Substitutions in an antibody Fv directed at small, acid-soluble spore protein I

The target is small, acid-soluble spore protein I from Paenibacillaceae.

Target sequence: MNTIDLRQAIITRVKDKSNEELTDIIQDSIGSDERALPGLGVLFEMIWQDSSASDQSRMVNSLHQHLHTDSGAPESGLGHS

Starting Fv, numbered sequentially along each chain: VH: QVQLQESGPGLVAPSQSLSITCTVSGFPKRLPLMNWVRQPPGKGLEWLGMIYGSGSTNYNSALKSRLSISKDNSKSQVFLKMNSLHTDDTARYYCARSSFLTGMYWGQGTTVTVSS VL: DIVLTQSPASLSASVGETVTITCRASGNVYADLAWYQQKQGKSPQLLVYYAQILDDGVPSRFSGSGSGTQYSLKINSLQPDDFGSYYCQHPGSSSTTFGGGTKLEIK

The two are predicted to dock like this:
Amino acid sequence: MNTIDLRQAIITRVKDKSNEELTDIIQDSIGSDERALPGLGVLFEMIWQDSSASDQSRMVNSLHQHLHTDSGAPESGLGHS
Amino acid sequence: QVQLQESGPGLVAPSQSLSITCTVSGFPKRLPLMNWVRQPPGKGLEWLGMIYGSGSTNYNSALKSRLSISKDNSKSQVFLKMNSLHTDDTARYYCARSSFLTGMYWGQGTTVTVSS
Amino acid sequence: DIVLTQSPASLSASVGETVTITCRASGNVYADLAWYQQKQGKSPQLLVYYAQILDDGVPSRFSGSGSGTQYSLKINSLQPDDFGSYYCQHPGSSSTTFGGGTKLEIK
């Protein structure tokens, strides 16, 4: 699979989605079908690229905490890491 | 394993409304993105619309004025309603689930005949 | 709104032959194209998604290819179970489009 084509395919699928719909897409993909993982990766890449350094640091801190305290699905730590 | 089963009226008169229920089993509490597709006898597939986990909907623009898709997450059911039926609405009606990036996985379908 | 045009509309072939079915999109779909098989009296079954990835359990004699606006499904060494109709599909952002279908019949 060409990663450039994947980015454009995902952008095309999601460009008209509301925040509620984007939330559904992400939530419905978590822990379900492994074939959703590449699409989740592209979404994360877009979020990362548009995030401030502070928000990026919070995301990394949340990932680090998950890796050292829990082996299950990621949990959202709203406003805190 | 996820299973989808459509249940509909079979025979409906013109100008009346069609209601079809899709029951989803074997899936987590939250229903996935669900689609409705129909197939007139001897013809191809026509997408009717879809409904997200949030309840947001998108419809085939040619049919939008007559369509309503809704769901009940507590019953794991998705509903299709179509108003002002014509004989051209005779078709097999399918529900189908999809996920991000994958294609559709279809139910068995239910046949609806619109006839006097 | 993407329009998908399949060709041929129908095709006769013998067991053991190789056939190719095409799907042309009215605009670039970035390989976001699926193929379905529908046997008579049955619901469609996913064969290929993202132009070239076989769904679980699909025999390797099926292959998908293409890019941009031109896509193909190839069936090598046709088996009796392969006869039926084939549809391409593009799942867009707010709608989904199917091709008109290709009926594959035994010669």

All structures and binding effects described here are computational predictions, not experimental measurements.

Variant 1. Heavy S54D replaces a CDR-H2 serine that hydrogen-bonds to target Asp24. With it introduced, predicted affinity falls below that of the template (the best design so far, here the starting Fv). No reliable pose emerges. The new carboxylate is probably repelled by Asp24 and the target's nearby Glu20 and Glu21.

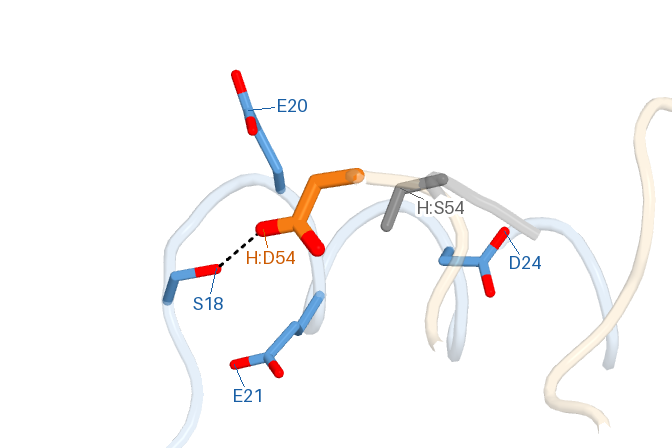
Heavy S54D near target Ser18, Glu20, Glu21 and Asp24, with the old side chain in gray, the new one in orange and target residues in blue. Dashes in these pictures mark polar contacts in a single prediction; some don't hold up in repeat predictions, and the text doesn't count them.

Variant 2. Heavy S98E changes a CDR-H3 serine with no stable target contact. The substitution leaves predicted affinity about the same and is not kept. Glu98 forms a salt bridge with target Arg13, and light Tyr30 gains contact with target Asp5. Arg13 already pairs with light Asp32, so a second acid may add little here.

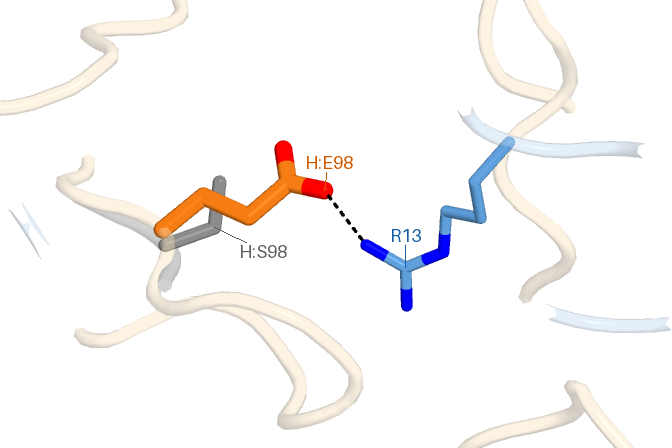
Heavy S98E with target Arg13.

Variant 3. Heavy G53S + light S94F alters residues that graze target Asp28 and Lys17, respectively. Compared with the template, the pair is predicted to preserve affinity, and it is set aside. Ser53 hydrogen-bonds to Asp28, and Phe94 rests against target Asp16. Heavy Leu101 and light Tyr50 both lose interactions with target Leu6, which may offset the gains.

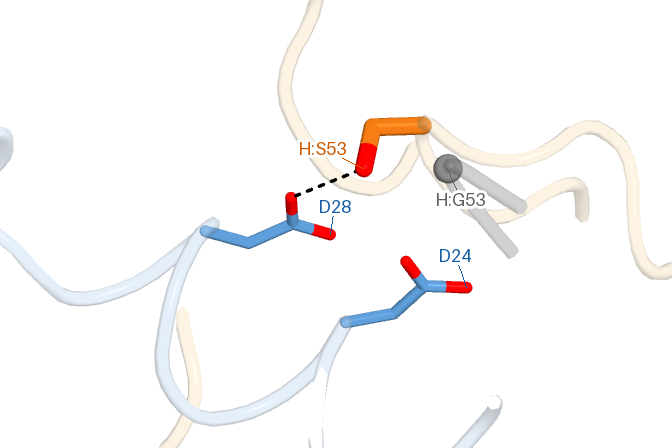
Heavy G53S with target Asp24 and Asp28.

Variant 4. Heavy Y52R + heavy G53R + light S93E introduces three charges. In the template, Tyr52 hydrogen-bonds to target Lys17, Gly53 lies at the edge of target Asp28, and Ser93 contacts target Arg13 while bonding to Lys17 through its backbone. Incorporating the set is expected to reduce affinity, and it is dropped. The complex cannot be modelled with confidence. Crowding by the longer side chains is plausible, but no single substitution can be blamed.

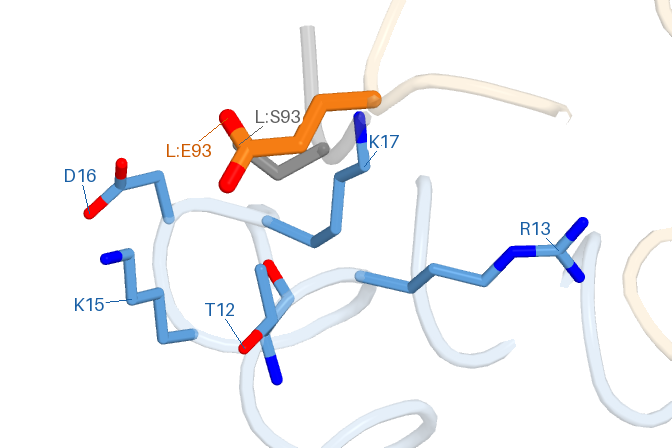
Light S93E with target Thr12, Arg13, Lys15, Asp16 and Lys17.

Variant 5. Heavy P32S replaces a CDR-H1 proline in marginal contact with target Asp28. Its predicted effect is to leave binding much as it is, so the template stands. Ser32 and heavy Leu33 settle against Asp28, while heavy Phe100 gains a backbone hydrogen bond to target Arg13 but loses target Gly39 and Leu43. Contacts appear to be exchanged without net benefit.

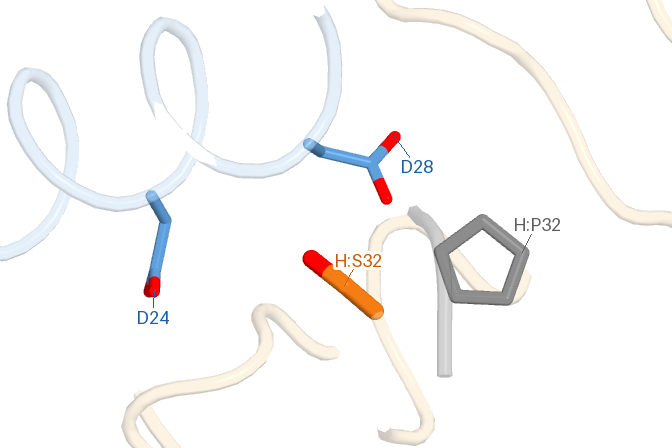
Heavy P32S with target Asp24 and Asp28.

Variant 6. Heavy P32S + heavy L101F + light S94R combines that substitution with changes to Leu101, which lies against target Leu6 and Ile10, and Ser94, which grazes target Lys17. With these introduced, predicted affinity rises, and the variant becomes the template. Phe101 lies among target Ile10, Ile25, Ser29, Ala36, Gly39, Leu40 and Leu43, partly taking over from heavy Phe100. Arg94 bonds to the backbone of target Asp16 and pairs with target Glu21, despite the like charge of Lys17 nearby. Ser32 makes only faint contact. Fuller occupation of a largely nonpolar pocket and added charge pairing could both contribute, but this variant does not separate them.

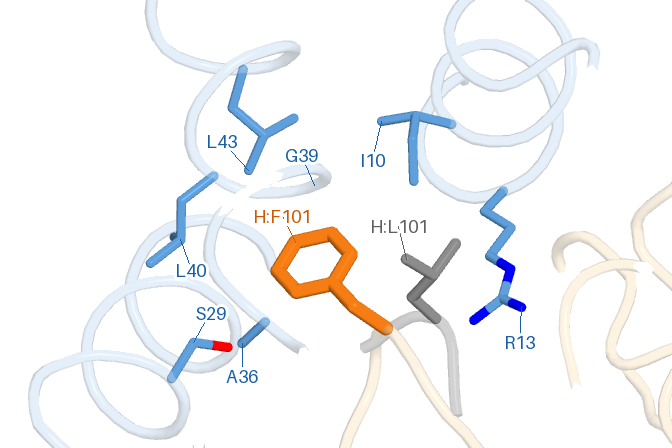
Heavy L101F with target Ile10, Arg13, Ser29, Ala36, Gly39, Leu40 and Leu43.

Variant 7. Heavy G53S alters a glycine whose backbone now hydrogen-bonds to target Asp24. The substitution keeps predicted affinity essentially unchanged and is not adopted. Ser53 makes the same bond, which needs no side chain, while heavy Tyr52 loses its packing against target Lys17.

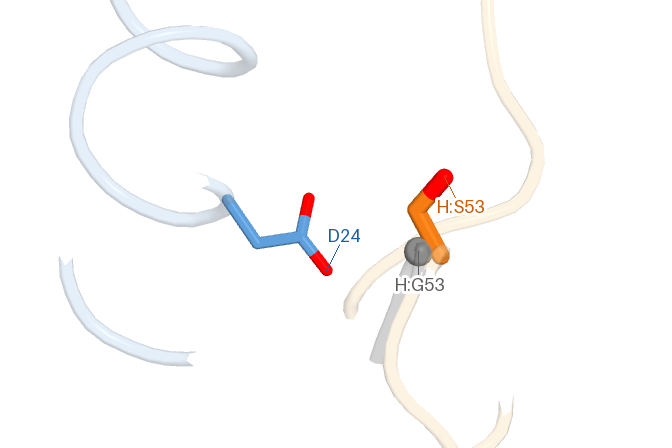
Heavy G53S with target Asp24.

Variant 8. Heavy G53S + light I53K repeats that change and also replaces a CDR-L2 isoleucine that touches target Ile4. Compared with the template, the pair is predicted to enhance affinity, and both substitutions are carried forward. Heavy Ser53 retains the backbone bond to Asp24, light Lys53 has no persistent partner, and light Tyr50 loses contact with target Arg13. Since G53S alone was neutral, the lysine or the combination seems responsible, although the contacts do not explain how.

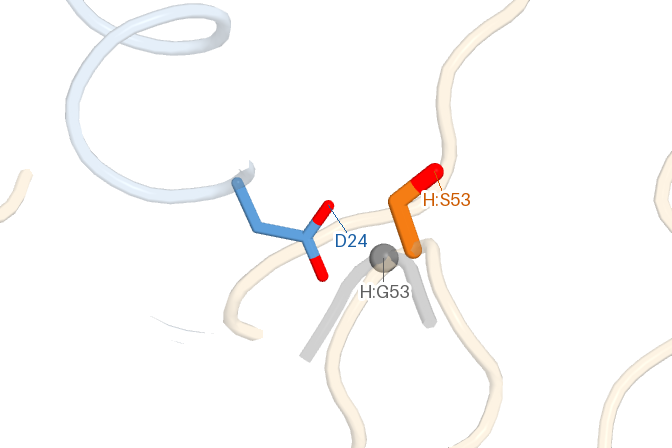
Heavy G53S, made alongside light I53K, with target Asp24.

Variant 9. Heavy R30T + heavy S53G replaces an arginine that pairs with target Asp24 and hydrogen-bonds to target Gln27, and a serine whose backbone bonds to Asp24. Incorporating both is not expected to alter affinity appreciably, and the template is retained. Thr30 makes no lasting contact, while Gly53 preserves the backbone bond. The Arg30 interactions may be worth little, perhaps because water competes for them.

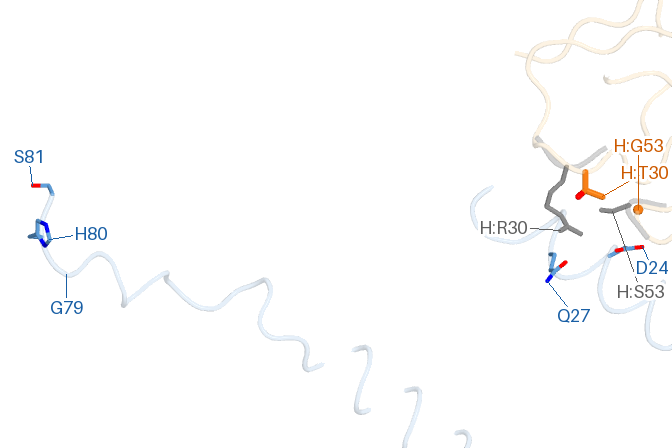
Heavy R30T + heavy S53G with target Asp24, Gln27, Gly79, His80 and Ser81.

Variant 10. Light D32T changes a CDR-L1 aspartate that touches target Ala9 and forms a salt bridge with target Arg13. Its predicted effect is to weaken binding, and it is discarded. Thr32 contacts both residues but carries no charge. New hydrogen bonds from light Pro91 to Arg13 and from heavy Tyr105 to target Arg35 do not compensate, suggesting that Arg13 prefers an acidic partner.

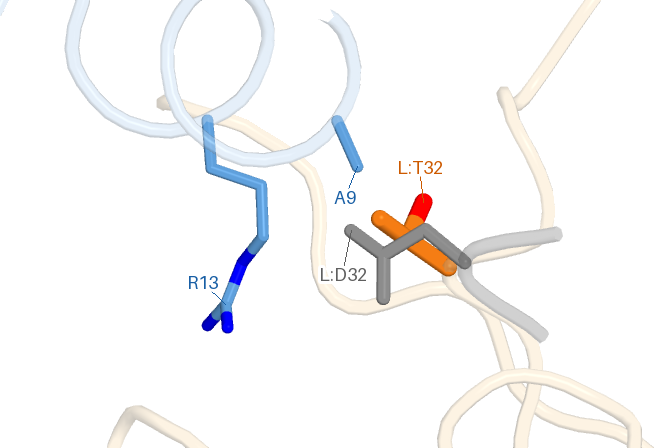
Light D32T with target Ala9 and Arg13.

Variant 11. Heavy S98E is revisited, with Ser98 now brushing target Asp28. With it introduced, predicted affinity rises, giving a new template. Glu98 forms a salt bridge with target Arg13, and light Asp32 gives up its own. The same substitution was neutral in variant 2, so its value apparently depends on the intervening changes, which may let Glu98 pair with Arg13 more favorably.

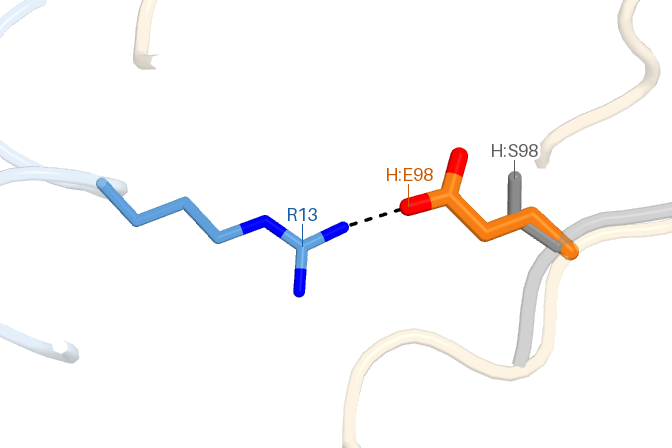
Heavy S98E on the later template, with target Arg13.

Variant 12. Heavy Y52R replaces a tyrosine that hydrogen-bonds to target Lys17 and lies across target Glu21, Asp24 and Ile25. The substitution sharply lowers predicted affinity and is not kept. Arg52 pairs with Glu21 but loses the packing on Asp24 and Ile25 and brings positive charge close to Lys17. Heavy Ser56 also loses Glu21, and heavy Arg97 loses its salt bridge with target Asp28. Polar contacts gained elsewhere seem unable to replace the ring's fit, a reading consistent with variant 4.

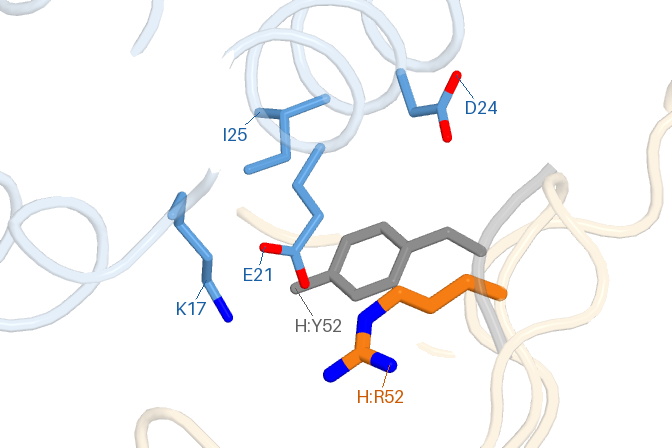
Heavy Y52R with target Lys17, Glu21, Asp24 and Ile25.

Variant 13. Heavy F101L reverts the phenylalanine that contacts target Ile10, Ser29, Ala36, Gly39 and Leu40. Compared with the template, it is predicted to reduce affinity greatly, so Phe101 stays. Leu101 no longer reaches Ile10 or Ser29, and heavy Ser53 loses its bond to target Asp24. Target Arg13 switches from heavy Glu98 back to light Asp32. This isolated change suggests that the larger ring both fills the pocket and positions neighboring contacts.

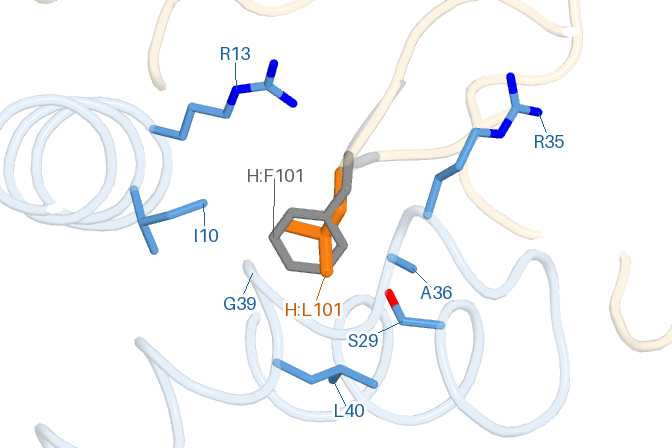
Heavy F101L with target Ile10, Arg13, Ser29, Arg35, Ala36, Gly39 and Leu40.

Variant 14. Heavy M34V changes a CDR-H1 methionine with no regular target contact. Incorporating it is expected to make little difference to affinity, and the template is unchanged. Val34 also stays clear of the target, which probably explains the tolerance. A new hydrogen bond from heavy Lys29 to the backbone of target Ile30 brings no evident benefit.

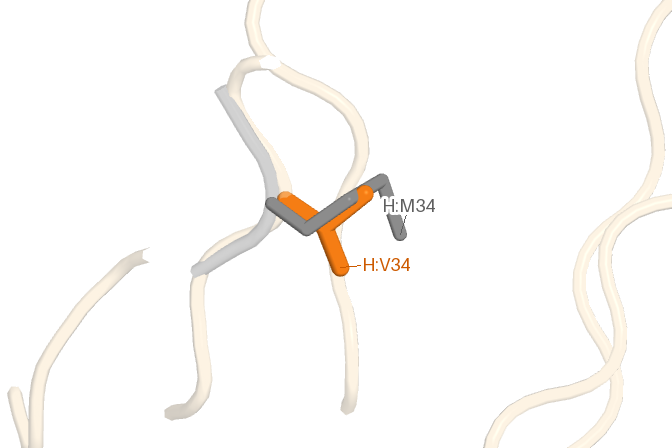
Heavy M34V, with no target residue close enough to be drawn.

Variant 15. Heavy S56T + light A31L + light Y49F alters a serine hydrogen-bonded to target Glu21, an alanine grazing target Met1 and Asp5, and a framework tyrosine lying against target Arg35. The predicted effect is weaker binding, and the set is dropped. Thr56 touches Glu21 without the hydrogen bond, Leu31 reaches target Ile4, and Phe49 stays against Arg35. Light Arg94 loses its salt bridge with target Asp16. The lost polar interactions may account for the decline, but individual contributions are unresolved.

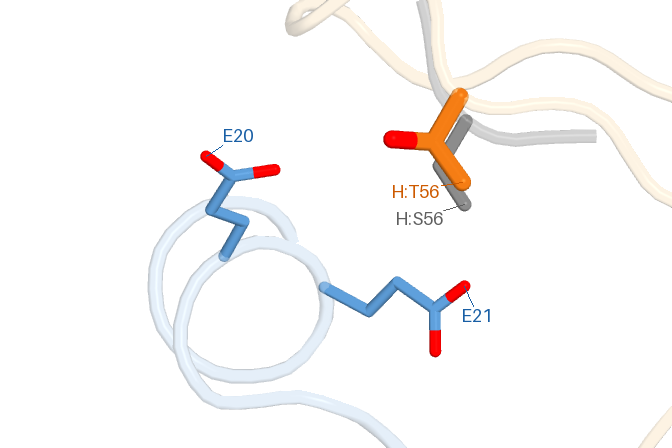
Heavy S56T with target Glu20 and Glu21.

The best design overall is variant 11, which carries heavy P32S + G53S + S98E + L101F and light I53K + S94R. It is predicted to bind far better than the starting Fv, with moderate confidence in the modelled interface.

Final Fv: VH: QVQLQESGPGLVAPSQSLSITCTVSGFPKRLSLMNWVRQPPGKGLEWLGMIYSSGSTNYNSALKSRLSISKDNSKSQVFLKMNSLHTDDTARYYCARESFFTGMYWGQGTTVTVSS VL: DIVLTQSPASLSASVGETVTITCRASGNVYADLAWYQQKQGKSPQLLVYYAQKLDDGVPSRFSGSGSGTQYSLKINSLQPDDFGSYYCQHPGSRSTTFGGGTKLEIK

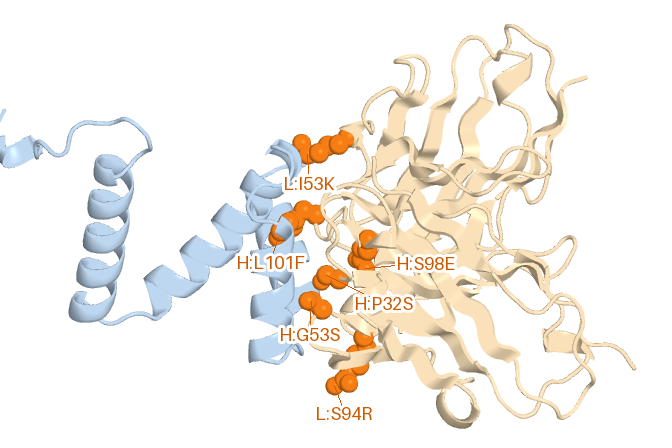
The whole final complex, with the target in pale blue, the Fv in pale orange and side chains that differ from the start as orange spheres.

The predictions favor aromatic residues at two positions above all. Heavy Phe101 fills the pocket around target Ile10, Ala36, Gly39 and Leu40, and heavy Tyr52 spans target Lys17, Glu21, Asp24 and Ile25. They also favor an acidic partner for target Arg13, supplied by light Asp32 or, in the final design, heavy Glu98. Small polar residues at heavy 54 and 56 suit the target's Asp24 and Glu21, while heavy 53 accepts glycine or serine.

The modelled interface is further supported by heavy Phe100 against target Val14 and Ile25, and by light Tyr30 and Tyr50 on the target's N-terminal region. Heavy Arg97, light Asp55 and light Arg94 pair with target Asp28, Arg35 and Asp16, respectively, though none of these residues was varied alone.

The predictions argue against leucine at heavy 101, arginine at heavy 52, aspartate at heavy 54, and removing the charge at light 32 while it is the sole acidic partner of Arg13. A new salt bridge helps in these models only when the surrounding fit supports it.